Exploring a minibinder for a bacterial AsnC family regulator

The surface this binder covers on its target, a bacterial AsnC family transcriptional regulator, is made largely of loops, with short stretches of helix and strand alongside. It offers nonpolar side chains and exposed backbone, bordered by charged groups. The binder, a helical protein of 91 residues, meets it mainly with its third helix.

Target sequence: MAQWTFLTNHAHVLMCVAENPNVRLRDVALQVGITERAAQRIVTELEEAGYLEREREGRRNSYRLHTAMPLRHPLDINHRVGELLAIFARPSEGTVAASTDE

Starting binder sequence: SALKKIKKLLEELIEKVKNAKAGEVKSIVKKYRKKVFKLAKGNEDAHYVFAELNNIELKYMNFEESQRKDMMKELKKLLKLAEKFIKKEEQ

Computed backbone of the complex, before any changes:
């Protein structure tokens, strides 16, 4: 396996949250392959930049993504987080009955 | 409303960028992006305006004088977007 990857851990965290808006920070860290402290830092950076919001739902947090936010490199200009996340979404058959395409 | 306050900030931003030296543009845009971000919380249309401003900031992060005309055009387009959302809100 190569020593580098095409996506940063910020992108990987966004992917985890997109898949499960109620994901626990511990599970984000495990999936990304980083410490919980590093995952917390990335979540905070994303929140402070406007890429996600943390909301309290009862006794757990949920995340709201802002998929219209831009990718952050000049080469990626005019492309948005939603486009990035769509690359890795599994296609749904038919109606997309859970078409919460938000 | 948040959108009306944001519209005023965009008008101010447009005027300041119009008159600013090229070397000042980055800091001016950053200042207004932060102000818009605070106002956009909890309002989806306002956040979309913030997202577009953030995109403009990133696009012109190494601003040069040759880019002023295009940047001004994009800022004015963003102002029109905010105006459109205000009209929607008033219906």
């Amino acid at each position: 396996m190569a020593q580098w990857t095409f996506l940063t851990n910020h992108a990987h965290v966004l992917m985890c949250v997109a898949e499960n808006p109620n994901v626990r920070l511990r599970d984000v860290a495990l999936q990304v392959g980083i410490t919980e402290r590093a995952a917390q830092r990335i979540v905070t950076e994303l929140e402070e930049a406007g890429y996600l919001e943390r909301e309290r739902e009862g006794r757990r947090n949920s995340y709201r993504l802002h998929t219209a936010m831009p990718l952050r490199h000049p080469l990626d200009i005019n492309h948005r987080v939603g486009e990035l996340l769509a690359i890795f979404a599994r296609p749904s058959e038919g109606t997309v009955a859970a078409s919460t395409d938000e | 409303s948040a959108l009306k306050k944001i519209k005023k900030l965009l008008e101010e931003l447009i005027e300041k960028v119009k008159n600013a030296k090229a070397g000042e543009v980055k800091s001016i845009v950053k200042k207004y992006r932060k102000k818009v971000f605070k106002l956009a919380k909890g309002n989806e249309d306002a956040h979309y305006v913030f997202a577009e401003l953030n995109n403009i900031e990133l696009k012109y992060m190494n601003f040069e004088e040759s880019q002023r005309k295009d940047m001004m055009k994009e800022l004015k387009k963003l102002l029109k977007l905010a105006e459109k959302f205000i009209k929607k809100e008033e219906q």

Every structure and every effect on binding described here is computed by a model that predicts and rates interfaces, and none is measured. Each variant carries one mutation and is compared with the parent, the best design up to that point.

Variant 1. What happens with asparagine in place of Glu52? This glutamate, on the binder's third helix, forms a salt bridge with the target's Arg80. Result: The variant is less likely to bind, by the model, which finds no reliable placement for it. Asparagine is polar but shorter and uncharged, so losing the attraction to the arginine is the probable cause.

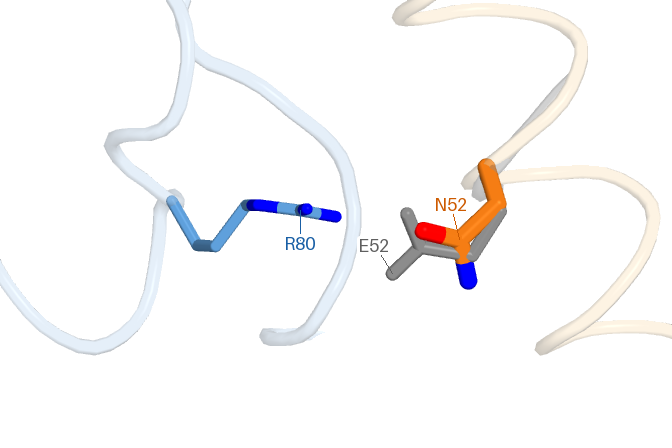
Asparagine in place of Glu52, laid onto the parent's pose near the target's Arg80, with the old side chain gray, the new one orange and target residues blue. Dashes in these pictures mark polar contacts in a single prediction; only those that persist from model to model count as bonds in the text.

Variant 2. What about leucine in place of Glu52? The glutamate that pairs with the target's Arg80 gives way to a hydrocarbon of similar size. Result: The model rates binding as less likely, and again the pose is uncertain. Leucine could in principle lie along an arginine's carbon chain, but that seems a poor substitute for an opposite charge. The starting design remains the parent.

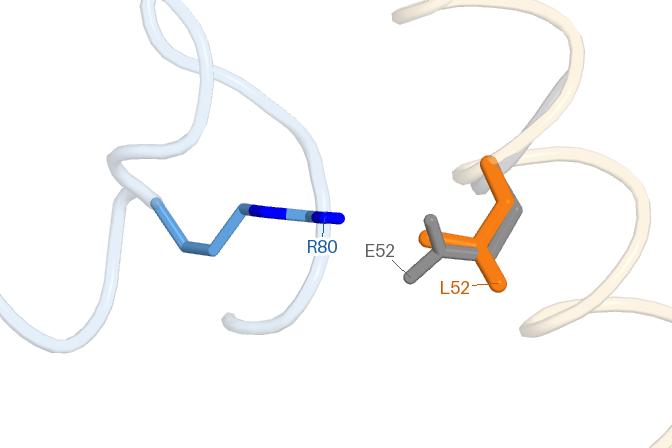
Leucine in place of Glu52, laid onto the parent's pose beside the target's Arg80.

Variant 3. How does the binder fare with histidine in place of Asn55? One turn further along the same helix, this asparagine rests against the target's Pro70 and Arg80 and hydrogen bonds to its Asn78. Result: By the model, this variant is far more likely to bind, and it becomes the parent. His55 keeps the packing, adds contact with Ile77, and trades the Asn78 bond for hydrogen bonds to Arg80 and the backbone of Ile77. Nearby, the binder's Leu58 gains contact with Ile77, while its Lys59 leaves that residue and its Asn54 draws away from Pro70. Histidine probably suits this mixed patch because its ring combines a flat packing face with polar nitrogens.

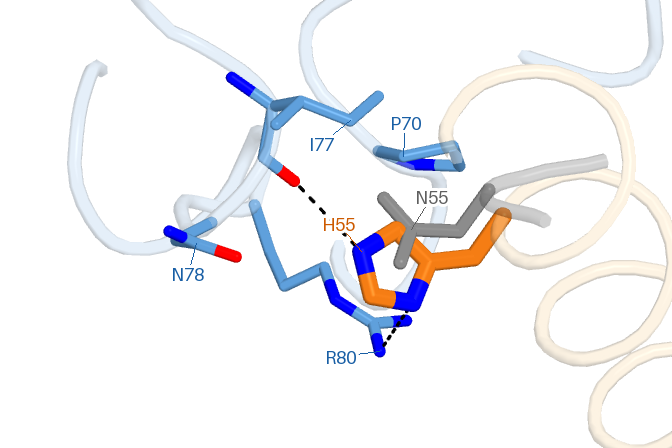
Histidine in place of Asn55, with the target's Pro70, Ile77, Asn78 and Arg80.

Variant 4. What does tyrosine in place of Phe37 do? The phenylalanine reaches from the binder's second helix to lie against the target's Glu48 and Gly50. Result: Binding becomes less likely in the model. Tyr37 stays on Gly50 and makes a hydrogen bond to the backbone of the target's Glu47, but loses contact with Glu48. The new bond apparently fails to make up for the lost packing.

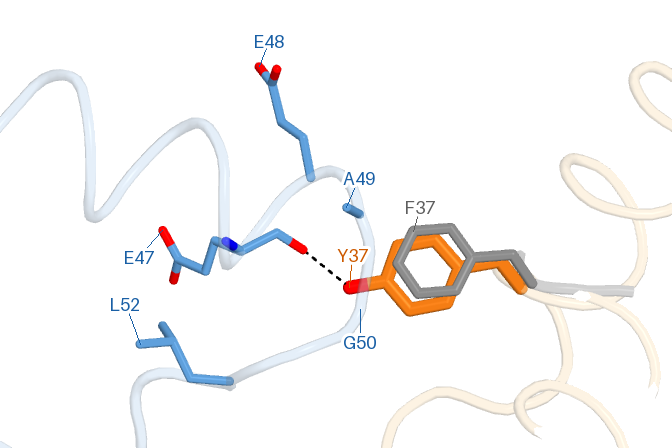
Tyrosine in place of Phe37, with the target's Glu47, Glu48, Ala49 and Gly50.

Variant 5. How does tryptophan in place of His55 compare? The histidine sits against the target's Pro70, Ile77 and Arg80, hydrogen bonding to Arg80 and the Ile77 backbone. Result: The model finds this variant less likely to bind. Trp55 keeps the same packing partners and the backbone bond, but not the bond to Arg80. That loss may contribute, or the larger ring may simply fit less comfortably.

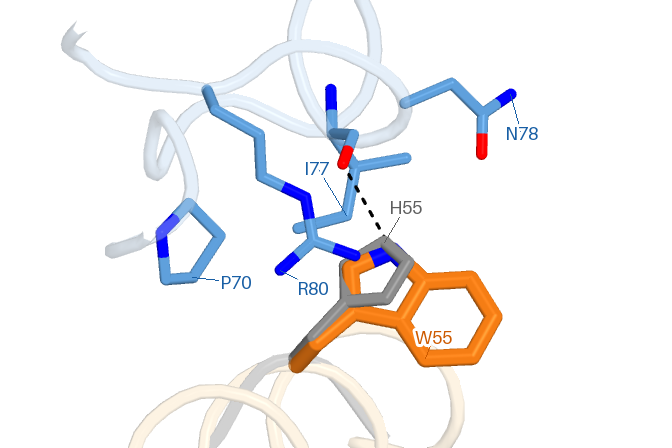
Tryptophan in place of His55, with the target's Pro70, Ile77, Asn78 and Arg80.

Variant 6. What follows from arginine in place of Phe37? A long, positive side chain replaces the ring that lies on the target's Glu48 and Gly50. Result: Compared with the parent, it is less likely to bind, by the model. Like tyrosine, Arg37 bonds to the Glu47 backbone and keeps Gly50 while giving up Glu48. No salt bridge appears despite the neighboring glutamates, so the charge seems to offer little in return.

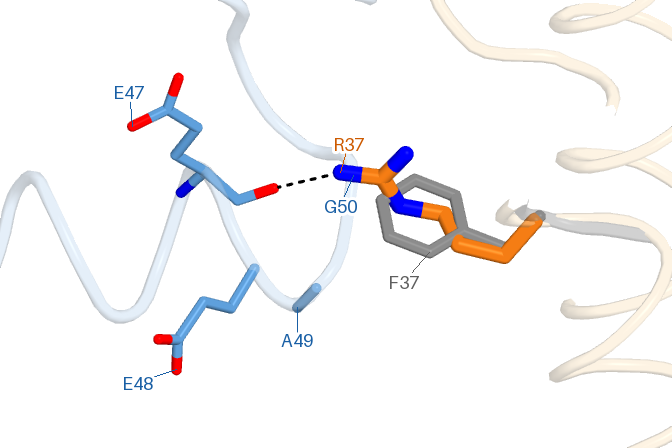
Arginine in place of Phe37, with the target's Glu47, Glu48, Ala49 and Gly50.

Variant 7. What is the effect of valine in place of Leu58? This leucine, late in the binder's third helix, nestles among the target's Pro70, Arg72 and Ile77. Result: The model makes binding far less likely and cannot place the binder with confidence. Valine is also nonpolar, but it is shorter and branches next to the backbone, so it probably cannot span the same surface.

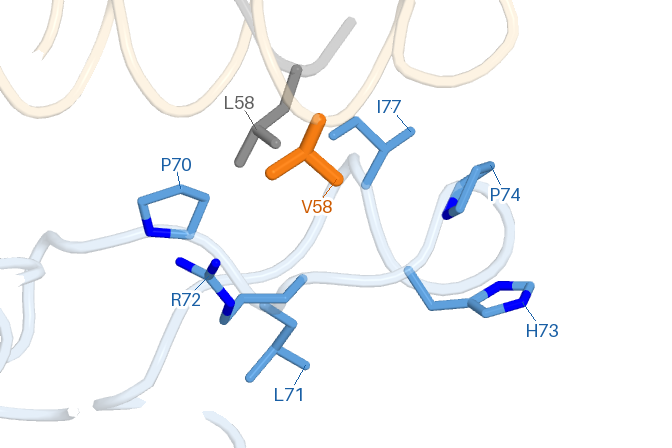
Valine in place of Leu58, with target residues including Pro70, Arg72 and Ile77.

Variant 8. And tryptophan in place of Leu58? This puts a large aromatic side chain where leucine meets the target's Pro70, Arg72 and Ile77. Result: This variant, too, is far less likely to bind, by the model, and has no dependable pose. The rigid double ring may be too bulky. Taken with valine, it suggests a site that selects for size and shape as well as nonpolar character.

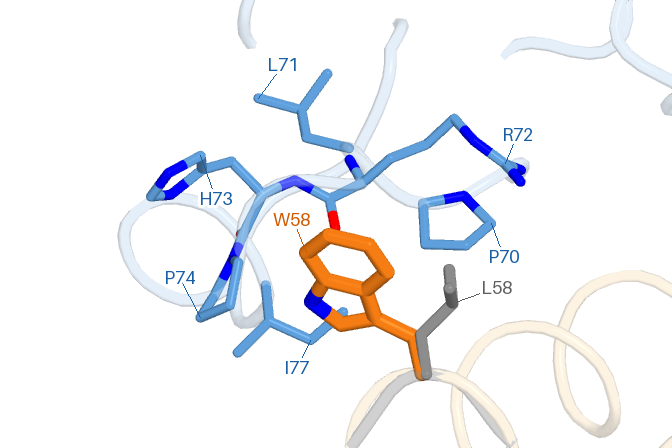
Tryptophan in place of Leu58, laid onto the parent's pose near the target's Pro70, Arg72 and Ile77.

Variant 9. What comes of tryptophan in place of Tyr48? The tyrosine, early in the binder's third helix, leans on the target's Ala68. Result: By the model, binding is less likely. Trp48 touches the same alanine and gains no other partner, so the contacts leave the decline unexplained.

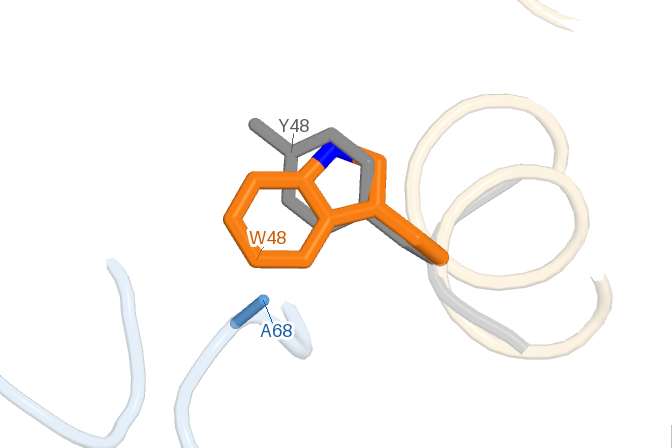
Tryptophan in place of Tyr48, with the target's Ala68.

Variant 10. How does the interface respond to lysine in place of Glu52? This reverses the charge on the binder's side of the salt bridge with the target's Arg80. Result: The variant is far less likely to bind in the model, and no convincing pose emerges. Lysine presumably adds repulsion to the loss of attraction, which would fit a larger setback than the neutral replacements caused in the earlier parent.

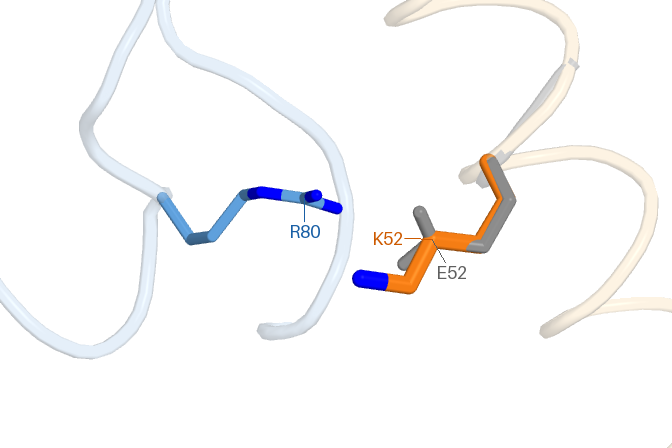
Lysine in place of Glu52, laid onto the parent's pose beside the target's Arg80.

Variant 11. What about phenylalanine in place of His55? A hydrocarbon ring replaces the one that packs on the target's Pro70, Ile77 and Arg80 and bonds to Arg80 and the Ile77 backbone. Result: The model judges binding far less likely. Phe55 keeps the packing and even touches Asn78, but its ring cannot make these hydrogen bonds. Tryptophan, which retains the Ile77 backbone bond, loses less ground, suggesting that a ring NH able to reach that backbone matters here.

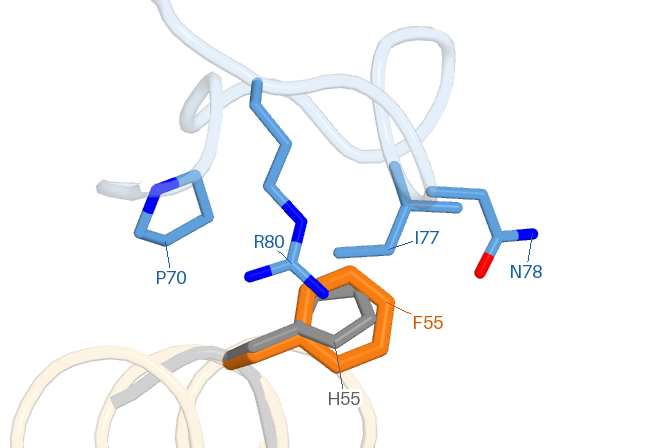
Phenylalanine in place of His55, with the target's Pro70, Ile77, Asn78 and Arg80.

Variant 12. What does lysine in place of His47 bring? This histidine, on the binder's third helix, hydrogen bonds to the backbone of the target's Gly50 and fits against Gly50, His66 and Met69. Result: The variant is far less likely to bind, by the model, and its position on the target is uncertain. Lysine can donate hydrogen bonds, but its flexible, charged chain probably cannot reproduce the packing and fixed geometry of the ring.

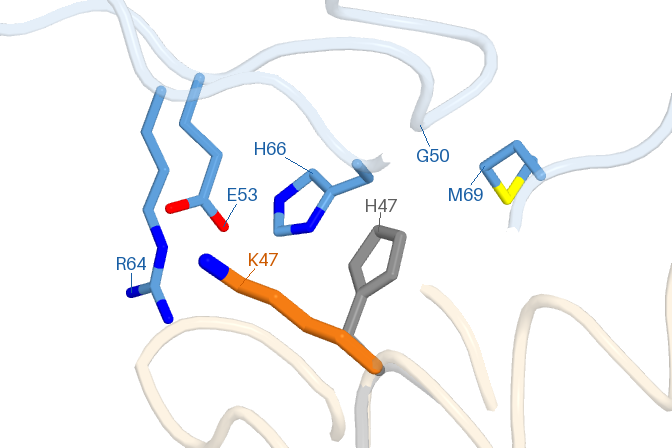
Lysine in place of His47, laid onto the parent's pose near the target's Gly50, Glu53, Arg64, His66 and Met69.

Variant 13. What happens with aspartate in place of Met61? This methionine lies in a binder loop after the third helix. It touches the target's Pro74 in the starting design, but has no consistent partner in the current parent. Result: Binding is more likely, by the model, and the mutation joins His55 in the new parent. Asp61 has no consistent partner either, so direct contacts do not explain the gain. An effect on the loop's shape or the binder's overall charge is possible, but speculative.

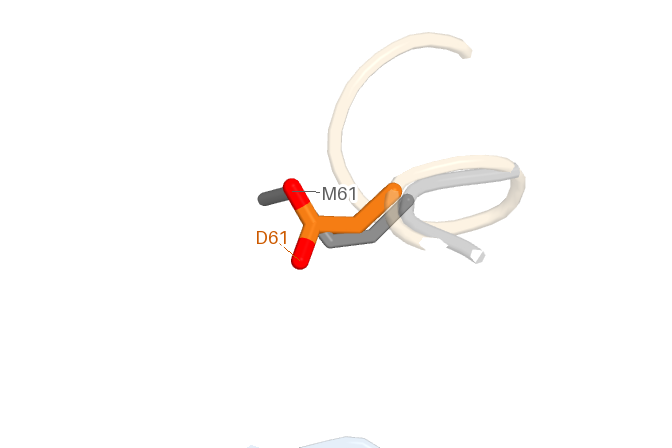
Aspartate in place of Met61, with no target residue near enough to be drawn.

Variant 14. How does arginine in place of Glu44 fare? This third-helix glutamate forms a salt bridge with the target's Arg64 in the starting design, but in the parent only grazes Arg64 and His66. Result: The model finds the variant about as likely to bind, and the parent is kept. Arg44 brings a positive charge close to Arg64 with no clear penalty. Perhaps this loose contact leaves flexible side chains room to adjust, making charge less important than at binder position 52.

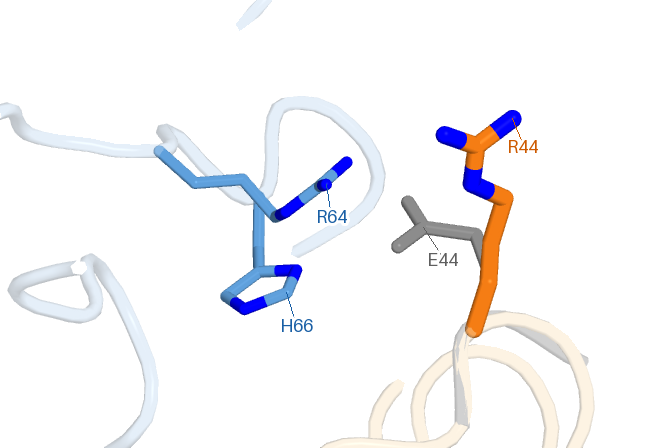
Arginine in place of Glu44, with the target's Arg64 and His66.

Variant 15. What changes with valine in place of Asn54? In the parent, this third-helix asparagine only brushes the target's Ala49, Tyr51, Met69, Pro70 and Arg72. Result: The variant is more likely to bind, by the model, and becomes the parent, keeping His55 and Asp61. Val54 settles against Met69 and Pro70, nonpolar neighbors that plausibly suit it better than an amide. The binder's His55 loses its hydrogen bond to Arg80, so that bond appears dispensable, at least in this setting.

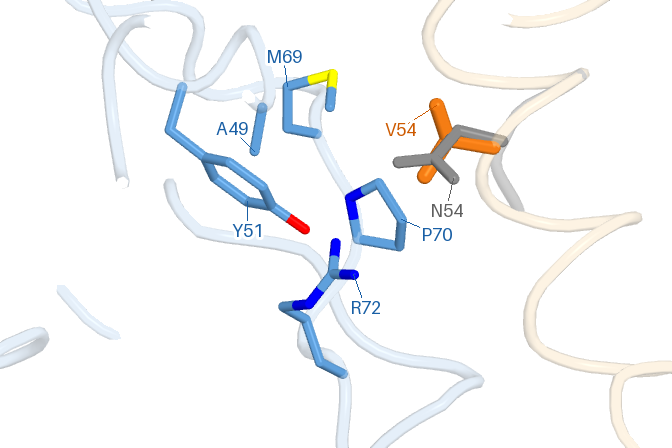
Valine in place of Asn54, with the target's Ala49, Tyr51, Met69, Pro70 and Arg72.

Variant 16. What is the effect of isoleucine in place of Leu58? The side chain lying among the target's Pro70, Arg72 and Ile77 keeps its size but branches at a different point. Result: The model rates this variant less likely to bind. Ile58 holds on to Arg72 and Ile77 but no longer reaches Pro70. Together with valine and tryptophan, this points to a preference for leucine's particular shape.

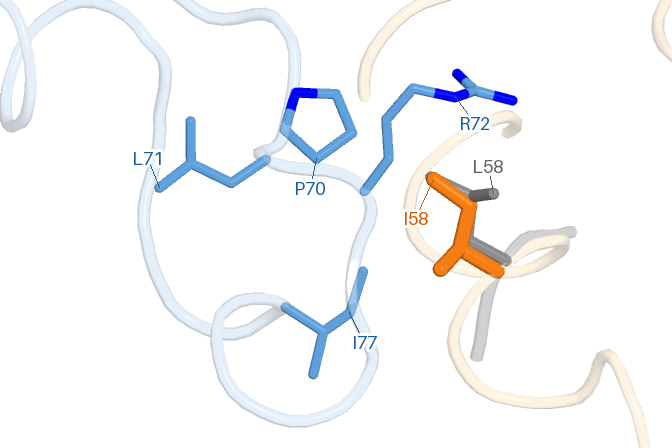
Isoleucine in place of Leu58, with the target's Pro70, Leu71, Arg72 and Ile77.

Variant 17. What does lysine in place of Phe37 do? A flexible chain with a positive tip replaces the ring resting on the target's Glu48 and Gly50. Result: By the model, the likelihood of binding is essentially unchanged, and phenylalanine stays. Lys37 bonds to the Glu47 backbone, as tyrosine and arginine do, but keeps Glu48 and releases Gly50. Contact with Glu48 may therefore be the more valuable, although those other mutations were made in an earlier parent.

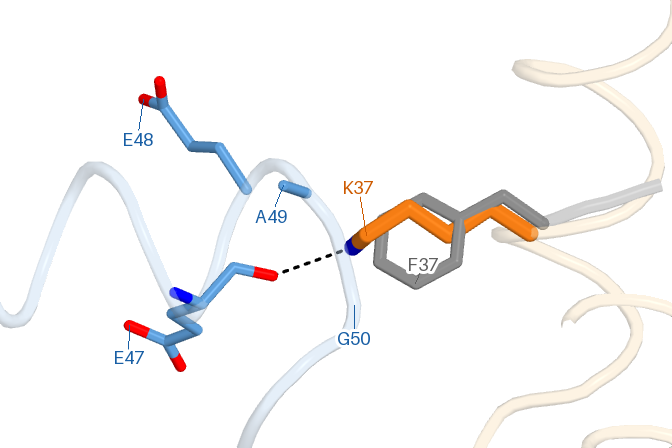
Lysine in place of Phe37, with the target's Glu47, Glu48, Ala49 and Gly50.

The best design overall is variant 15, with valine in place of Asn54, histidine in place of Asn55 and aspartate in place of Met61. By the model, it is far more likely to bind than the starting design, and its interface is predicted with confidence.

Final binder sequence: SALKKIKKLLEELIEKVKNAKAGEVKSIVKKYRKKVFKLAKGNEDAHYVFAELVHIELKYDNFEESQRKDMMKELKKLLKLAEKFIKKEEQ

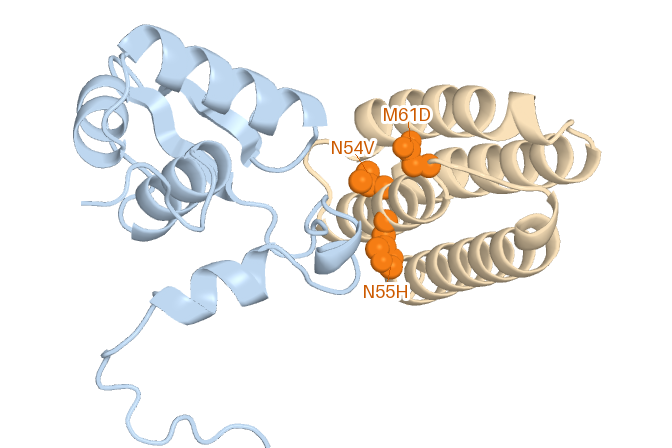
The whole final complex, with the target pale blue, the binder pale orange and the side chains that differ from the start as orange spheres.

So what does this target want from a binder? The predictions favor a helix that lays closely fitting side chains along the target's stretch from Ala68 to Arg80. Valine at binder position 54 covers the target's Met69 and Pro70, and leucine at 58 fits among Pro70, Arg72 and Ile77. The binder's Phe50 and Ala51 add nonpolar contact around Met69, though neither is varied here.

Around that packing, the predictions favor histidines at binder positions 47 and 55, each resting on the target while hydrogen bonding to its backbone, and glutamate at 52 opposite the target's Arg80. At the edges, they favor tyrosine over tryptophan at 48, aspartate over methionine at 61, and a side chain at 37 that keeps contact with the target's Glu48. Position 44 tolerates either charge.

The changes to avoid, by the model, are removing or reversing the negative charge at 52, altering leucine's size or branching at 58, putting lysine at 47, and giving 55 a ring that cannot hydrogen bond. Extra bulk brings no predicted benefit either, since tryptophan makes binding less likely wherever it is tried.